# Recognition of MsrA by a helical minibinder

The target was bacterial peptide methionine sulfoxide reductase MsrA.

Target sequence: MAGISCSTSHAAPSGFPAPPAEQPAGVEAVNEEGEAVAVLAGGCFWCTEAVFERLAGVKTVVSGYAGGTAEDADYKKVSGGLTEHAEAIKIVYDPAQTRFLDLLEVFFAVAHNPTHVNRQGNDHGPQYRSAVFYANDAQKAAAEAYIQEIDASGVYPDPVATKMEPLNRFYEAEPYHQDYAANNPDNPYVRGVGQPKVDKLEKSFPERLKK

Starting binder sequence: MKTKEELIDEIVKLVRKNFGESEEIEKKIAKLKKEISKYDEEELRIYLEMLKRVFDFYNIMVKGEPLKNQ

A model of the two together, with the target as the first chain:
């Protein structure tokens, strides 16, 4: 039963470019404990959290807000479109097991449609924008280079609209948001919007899933 | 069928209902109006329905309306 290609049935969309085999120096934003951090926005954070929490090497995924102020870091204000915040996730991971650019592959190929401008699907507004909140200039440059490869590949009919924004501060969202998709699989939004992204992850990158 | 202006008015009304009418909120509403005025009618309908969904969820979680039973 050899030869059924896991890469064709479980990979990113056909022709989706892989990230470089070697990451540029300094991309991993590593703390003293050896943990690395990435902060990504790709629409409703219930959906992105559900995708990234399944990846091997990912220790925690925290739903929250980035791009706005501390005063505005509040679900009602953010979801009302009244702030500069995006709904975002903070991914804490072991850089010996997965890489920043490997997380970006999942982000661009699976976790959202990165060509949507100030929206994600039917979720409209700047709070649902696609963004990479870079922790350092190396992350910014690596993400920009990968976006250029994705655009050159033509896998999407429109250019990637993802914004490169400095990570000033990530604000953890209210406790009732954390692990929401995992805890509420019967919620119609989770089932209709979130679950298909998780299914796509499982089909496209089965070798990267937690056991 | 609602016009673009009617949809914008409905969105603003919904935001005021959920945040009140303080000077701070009215400044934020003015900015919001400017941004959503760039949307077409279909986009405004989608935006309005999204706001209803997210505010309904918030009211359940904050007002303690039970999602029974577990």

All structures and binding outcomes described here were predicted by computation, and none was measured.

## Helix 3 and the surface around target Asp123 and Tyr75

The first design changed binder arginine 53 to histidine, and was predicted to engage the target less well than the starting sequence, which remained the running best. From helix 3, Arg53 had formed a salt bridge with target Asp123 and rested against target Tyr189. Histidine, shorter and mostly uncharged, held neither partner. Contacts shifted elsewhere too, but the missing ion pair was a likely cause of the loss.

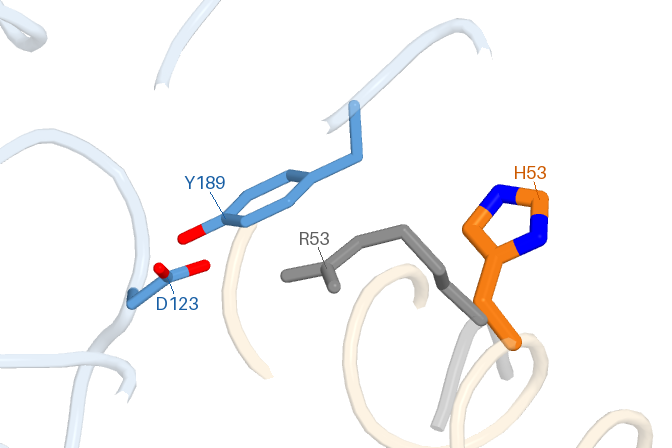
Binder arginine 53 to histidine, with the old side chain in gray, the new one in orange, and target Asp123 and Tyr189 in blue. In every panel, a dashed line is a polar contact in that particular model; a bond that most other predictions lack is treated as absent in the text.

For binder tyrosine 58 to phenylalanine, predicted affinity was lower than that of the running best. The tyrosine had lain against target Tyr75 and Lys76, whereas phenylalanine kept only Lys76. Binder Phe55 also reached that lysine, and binder Arg53 left target Tyr189. The hydroxyl may have helped seat the ring, although no hydrogen bond accounted for its effect.

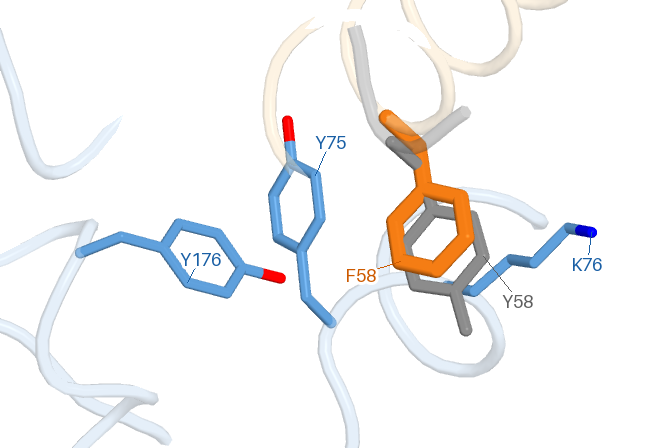
Binder tyrosine 58 to phenylalanine, beside target Tyr75, Lys76 and Tyr176.

Changing binder isoleucine 46 to aspartate together with methionine 61 to glutamine gave a computed gain in binding, and this design became the running best. Asp46 kept the isoleucine's contacts with target Asn122 and His124, polar loop residues that plausibly suited a polar neighbor. Gln61 gave up the methionine's contact with target Tyr176. Among other adjustments, binder Glu43 met target His124, and binder Tyr47 formed a hydrogen bond to the backbone of target Gly80. Neither mutation could be credited alone.

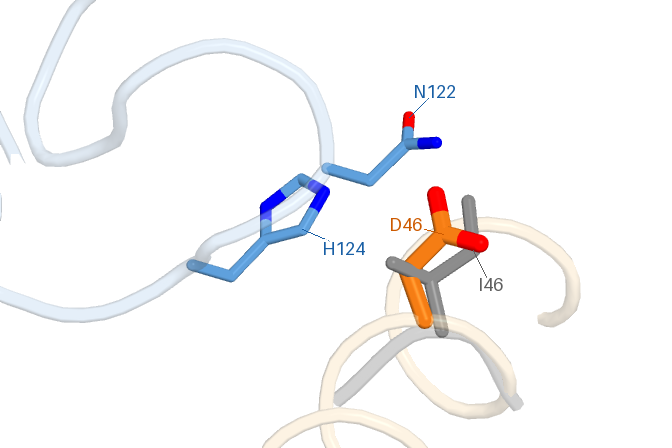
Binder isoleucine 46 to aspartate, beside target Asn122 and His124.

With binder valine 54 changed to threonine, the target was predicted to be held less well than by the running best. Both side chains touched target Ser79, so the contacts did not explain the difference. Threonine resembles valine in shape but replaces a methyl with a hydroxyl, which may have been costly to remove from water.

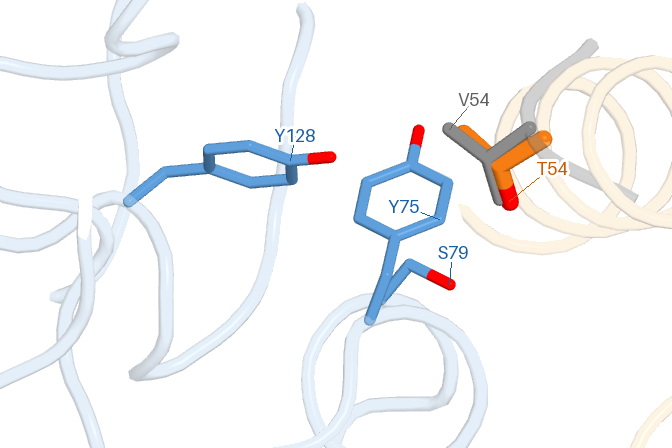
Binder valine 54 to threonine, near target Tyr75, Ser79 and Tyr128.

The design changing binder phenylalanine 57 to methionine had far lower predicted affinity than the running best. Phe57 had sat in an aromatic pocket formed by target Trp46, Tyr75, Tyr176, His177 and Tyr180. Methionine reached all but Tyr180, and new contacts from binder Val54 and Phe55 did not compensate. A flexible chain probably filled this pocket less well than a broad, rigid ring.

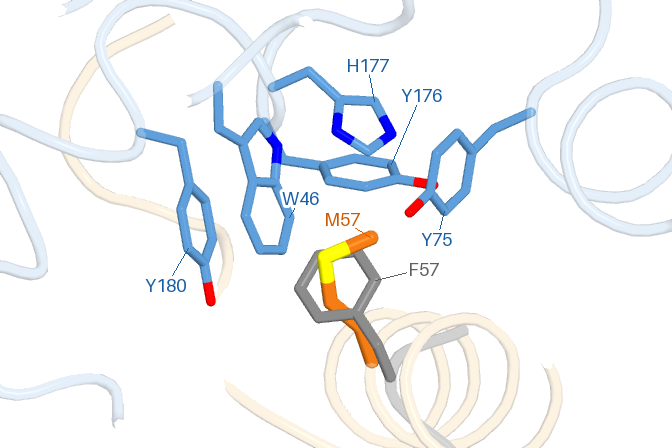
Binder phenylalanine 57 to methionine, among target Trp46, Tyr75, Tyr176, His177 and Tyr180.

## The target loops carrying Leu82 and Tyr128

Binder lysine 28 to leucine, in helix 2, brought a large computed loss of binding. The lysine had formed a salt bridge with target Asp72 and had both leaned on target Leu82 and hydrogen-bonded to its backbone. Leucine preserved only the nonpolar contact, suggesting that the charged amino group supplied much of this position's value.

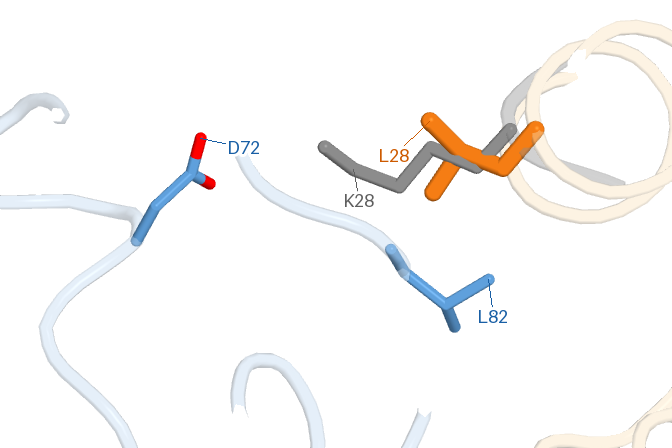
Binder lysine 28 to leucine, beside target Asp72 and Leu82.

With binder phenylalanine 19 changed to lysine, modelled engagement was far poorer than for the running best. From helix 1, the ring had covered target Lys76, Lys77 and Leu82. The variant could not be placed reliably on the target, so its contacts were unknown. A positive charge beside those lysines could well have been repelled, while also offering the leucine a poorer partner.

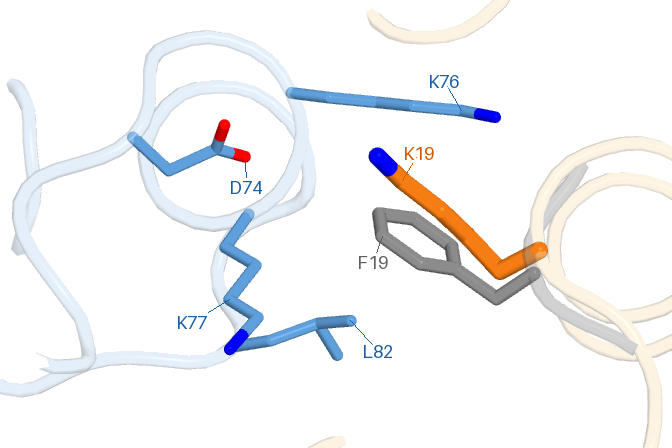
Binder phenylalanine 19 to lysine, with the variant laid onto the earlier design's pose near target Asp74, Lys76, Lys77 and Leu82.

Pairing binder glutamate 24 to methionine with methionine 50 to phenylalanine left predicted affinity far below that of the running best. Glu24, in helix 2, had lain near the like charge of target Glu71, while Met50, in helix 3, had touched target Asp123 and Tyr128. No dependable binding arrangement emerged. The rigid ring may have crowded the target loop, but the effects of the two mutations could not be separated.

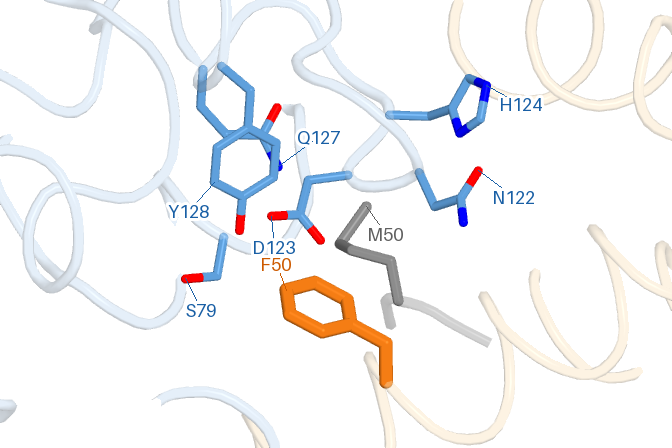
Binder methionine 50 to phenylalanine, near target Ser79, Asn122, Asp123, His124, Gln127 and Tyr128.

## Target Gly81, Pro126 and the aromatic pocket

Binder glutamate 35 to arginine produced a predicted gain in binding and was carried forward in the running best. The glutamate, in helix 2, had found no lasting partner on the target. Arginine hydrogen-bonded to the backbone of target Gly81 and lay along target Pro126. Its greater reach and its ability to donate hydrogen bonds probably let it use a site that glutamate could not.

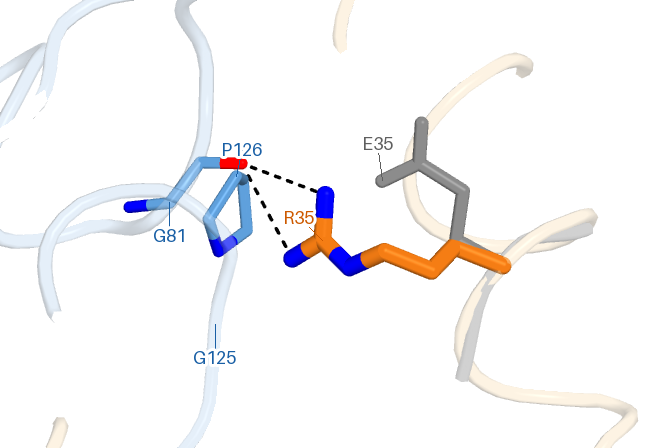
Binder glutamate 35 to arginine, beside target Gly81, Gly125 and Pro126.

With binder phenylalanine 57 changed to serine, the design was expected to bind far more weakly than the running best. Serine kept none of the ring's contacts in the aromatic pocket, and the binder shifted on the target. Binder Tyr58 parted from target Lys76, and binder Val62 from target Tyr176. Taken with the methionine result, this suggested that the ring anchored the surrounding interface.

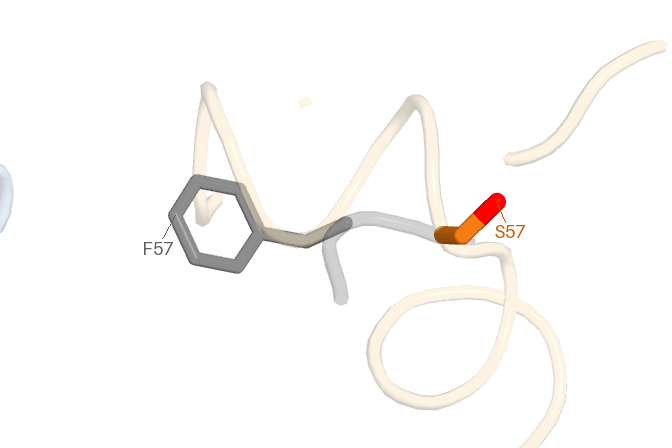
Binder phenylalanine 57 to serine, with the old binder laid onto the new pose and no target residue close enough to be drawn.

## Charged and polar partners along helices 2 and 3

For binder arginine 53 to valine, computed affinity fell below that of the running best. Valine reached neither target Asp123 nor Tyr189, and binder Asp46 lost touch with target Asn122. As with histidine, the likely shortcoming was a side chain without the length or charge for the salt bridge.

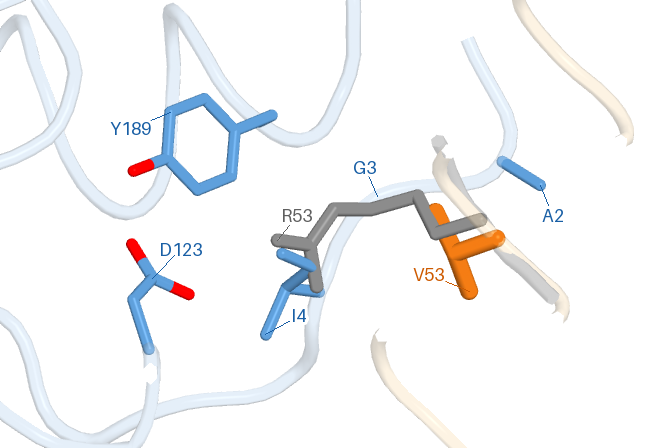
Binder arginine 53 to valine, shown with target Asp123, Tyr189, Ala2, Gly3 and Ile4.

Binder lysine 31 to arginine, combined with methionine 50 to glycine, gave a predicted loss of binding. Although still positive, Arg31 did not maintain the lysine's salt bridge with target Glu84. Gly50 had no side chain to set against target Asp123 and Tyr128, and glycine also tends to loosen a helix. Either mutation, or both, could have been responsible.

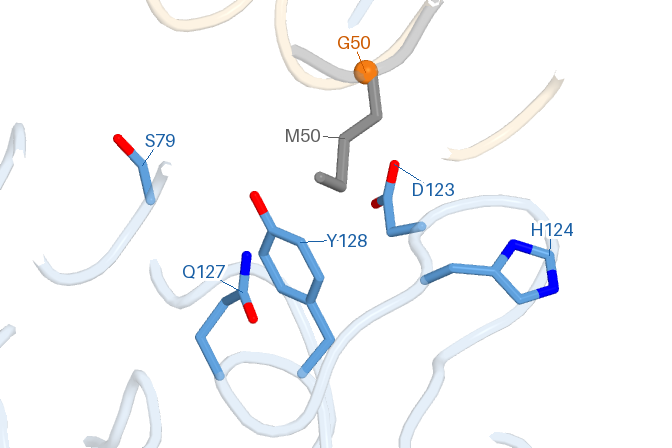
Binder methionine 50 to glycine, near target Ser79, Asp123, His124, Gln127 and Tyr128.

With binder arginine 35 changed to tyrosine, modelled engagement was weaker than for the running best. Tyrosine stayed against target Pro126 but exchanged the hydrogen bond to target Gly81 for one to target Asn118. Binder Tyr39 also gained a hydrogen bond to the backbone of target Gly125. Arginine's charge or its particular backbone bond was apparently worth more than these replacements.

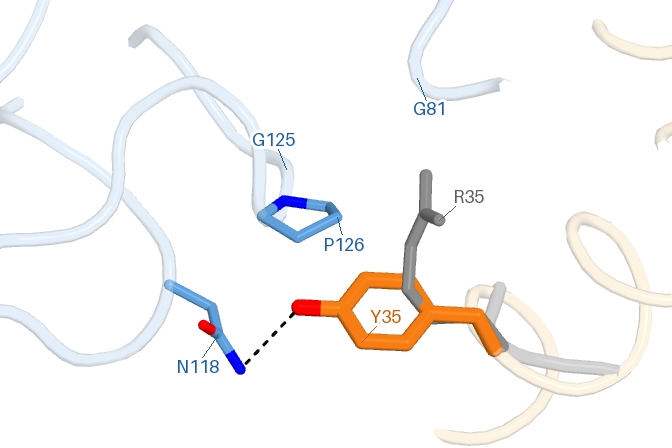
Binder arginine 35 to tyrosine, beside target Gly81, Asn118, Gly125 and Pro126.

A design changing binder glutamate 24 to aspartate and arginine 35 to alanine had much lower predicted affinity than the running best. By this stage Glu24 formed a salt bridge with target Lys77, despite lying near target Glu71 and Asp72. The shorter aspartate made no stable contact. Alanine gave up target Gly81 and Pro126, and binder Lys28 lost its hydrogen bond to target Leu82. Helix 2 thus shed several attachments at once, and the share due to each mutation was unclear.

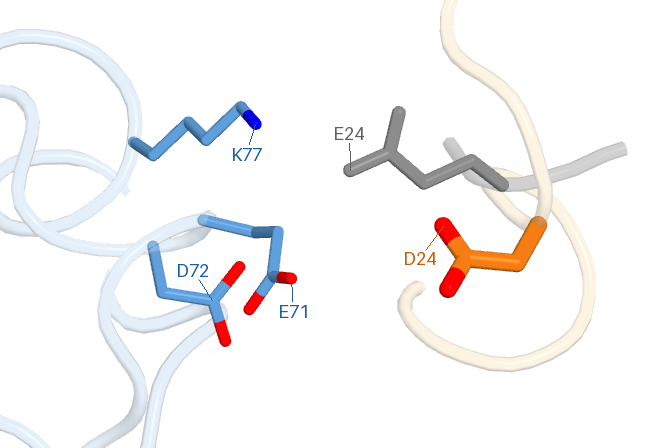
Binder glutamate 24 to aspartate, near target Glu71, Asp72 and Lys77.

## Helix 1 and the patch around target Leu82

Binder phenylalanine 19 to valine yielded a computed gain in binding, and this design became the running best. Valine retained the contacts with target Lys76, Lys77 and Leu82, so an aromatic ring seemed unnecessary here. Elsewhere, binder Lys28 lost its hydrogen bond to target Leu82, binder Met50 left target Asp123, and binder Phe55 left target Gly80. The contacts therefore did not explain the improvement, though a compact nonpolar group may have fitted more easily.

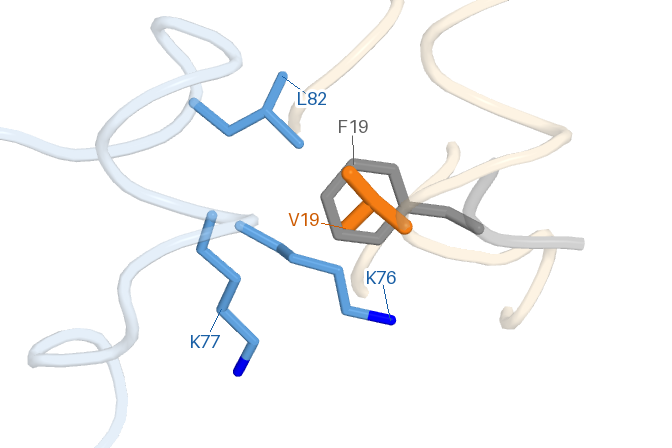
Binder phenylalanine 19 to valine, beside target Lys76, Lys77 and Leu82.

With binder valine 19 changed to lysine and tyrosine 47 to alanine, the target was predicted to be engaged far less well than by the running best. Val19 had rested on target Lys76, Lys77 and Leu82, while Tyr47 had linked the backbone of target Gly80 with target His124. The variant's position was too uncertain to assign contacts. Lysine 19 had already been damaging alone, so the result said little about the alanine.

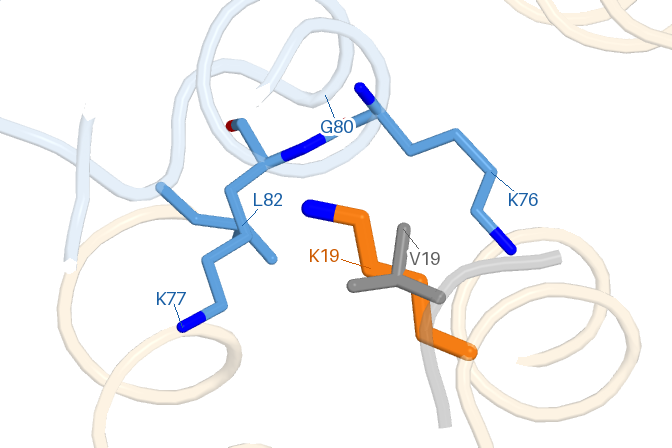
Binder valine 19 to lysine, with the variant laid onto the earlier design's pose near target Lys76, Lys77, Gly80 and Leu82.

For binder valine 19 to phenylalanine together with lysine 28 to tyrosine, expected affinity was far below that of the running best. Phe19 touched the same target residues as valine. Tyr28 remained against target Leu82 but replaced the salt bridge to target Asp72 with a hydrogen bond. Among other shifts, binder Asp46 lost a hydrogen bond to target His124. Restoring phenylalanine merely undid the previous gain, so the size of the loss suggested a further cost from replacing the charged lysine.

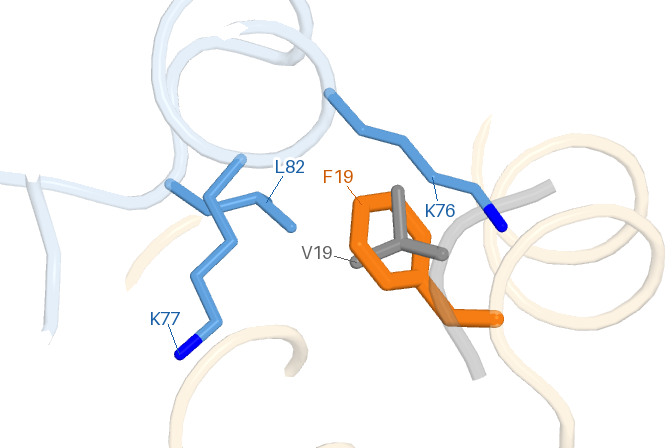
Binder valine 19 to phenylalanine, beside target Lys76, Lys77 and Leu82.

Binder valine 15 to threonine, with leucine 67 to methionine, left predicted binding about the same, and the running best was retained. Threonine touched target Leu82 as valine had, while position 67, in a binder loop, had no persistent target partner in either form. Binder Met50 regained target Asp123 as binder Phe55 left target Lys76. A hydroxyl appeared better tolerated at position 15 than at 54, at least in this pairing.

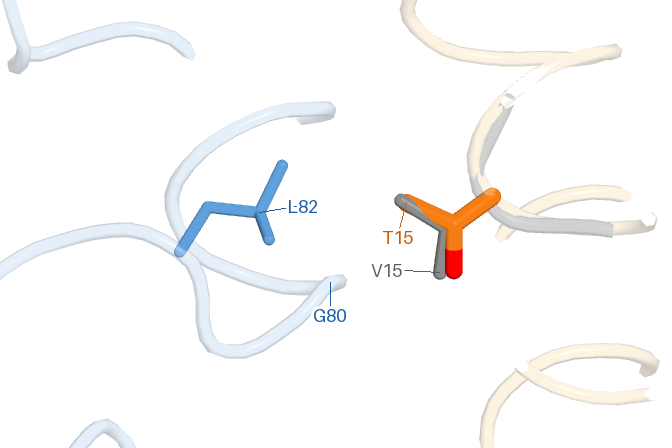
Binder valine 15 to threonine, near target Gly80 and Leu82.

## The interface as a whole

The best design overall carried phenylalanine 19 to valine, glutamate 35 to arginine, isoleucine 46 to aspartate and methionine 61 to glutamine. It was predicted to bind far better than the starting design, and its interface was modelled with confidence.

Final binder sequence: MKTKEELIDEIVKLVRKNVGESEEIEKKIAKLKKRISKYDEEELRDYLEMLKRVFDFYNIQVKGEPLKNQ

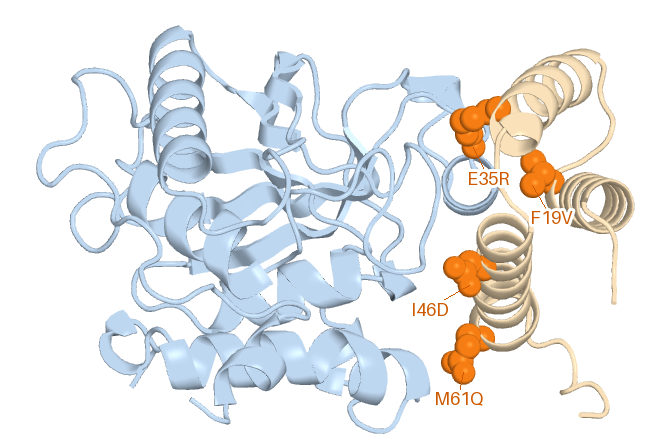
The whole final complex, with the target in pale blue, the binder in pale orange, and the side chains that differ from the start as orange spheres.

The predictions favored a binder anchored by Phe57 in the pocket of target Trp46, Tyr75, Tyr176, His177 and Tyr180, flanked on helix 3 by nonpolar Val54 and by Tyr58 with its hydroxyl. They also favored long, positive side chains with specific partners: binder Lys28 for target Asp72, binder Arg53 for target Asp123, and binder Arg35 for the backbone of target Gly81. At binder position 19, facing target Lys76, Lys77 and Leu82, compact and nonpolar valine fared best. Binder Asp46 and Gln61 were favored as a pair, while the case for keeping Glu24, Lys31, Tyr47 and Met50 rested only on their contacts and on combined mutations.

The changes most strongly disfavored by the predictions were a flexible or small residue at binder position 57, an uncharged one at 28, and lysine at 19. Shorter, neutral replacements for Arg53 were also best avoided, as were threonine at 54 and tyrosine in place of Arg35.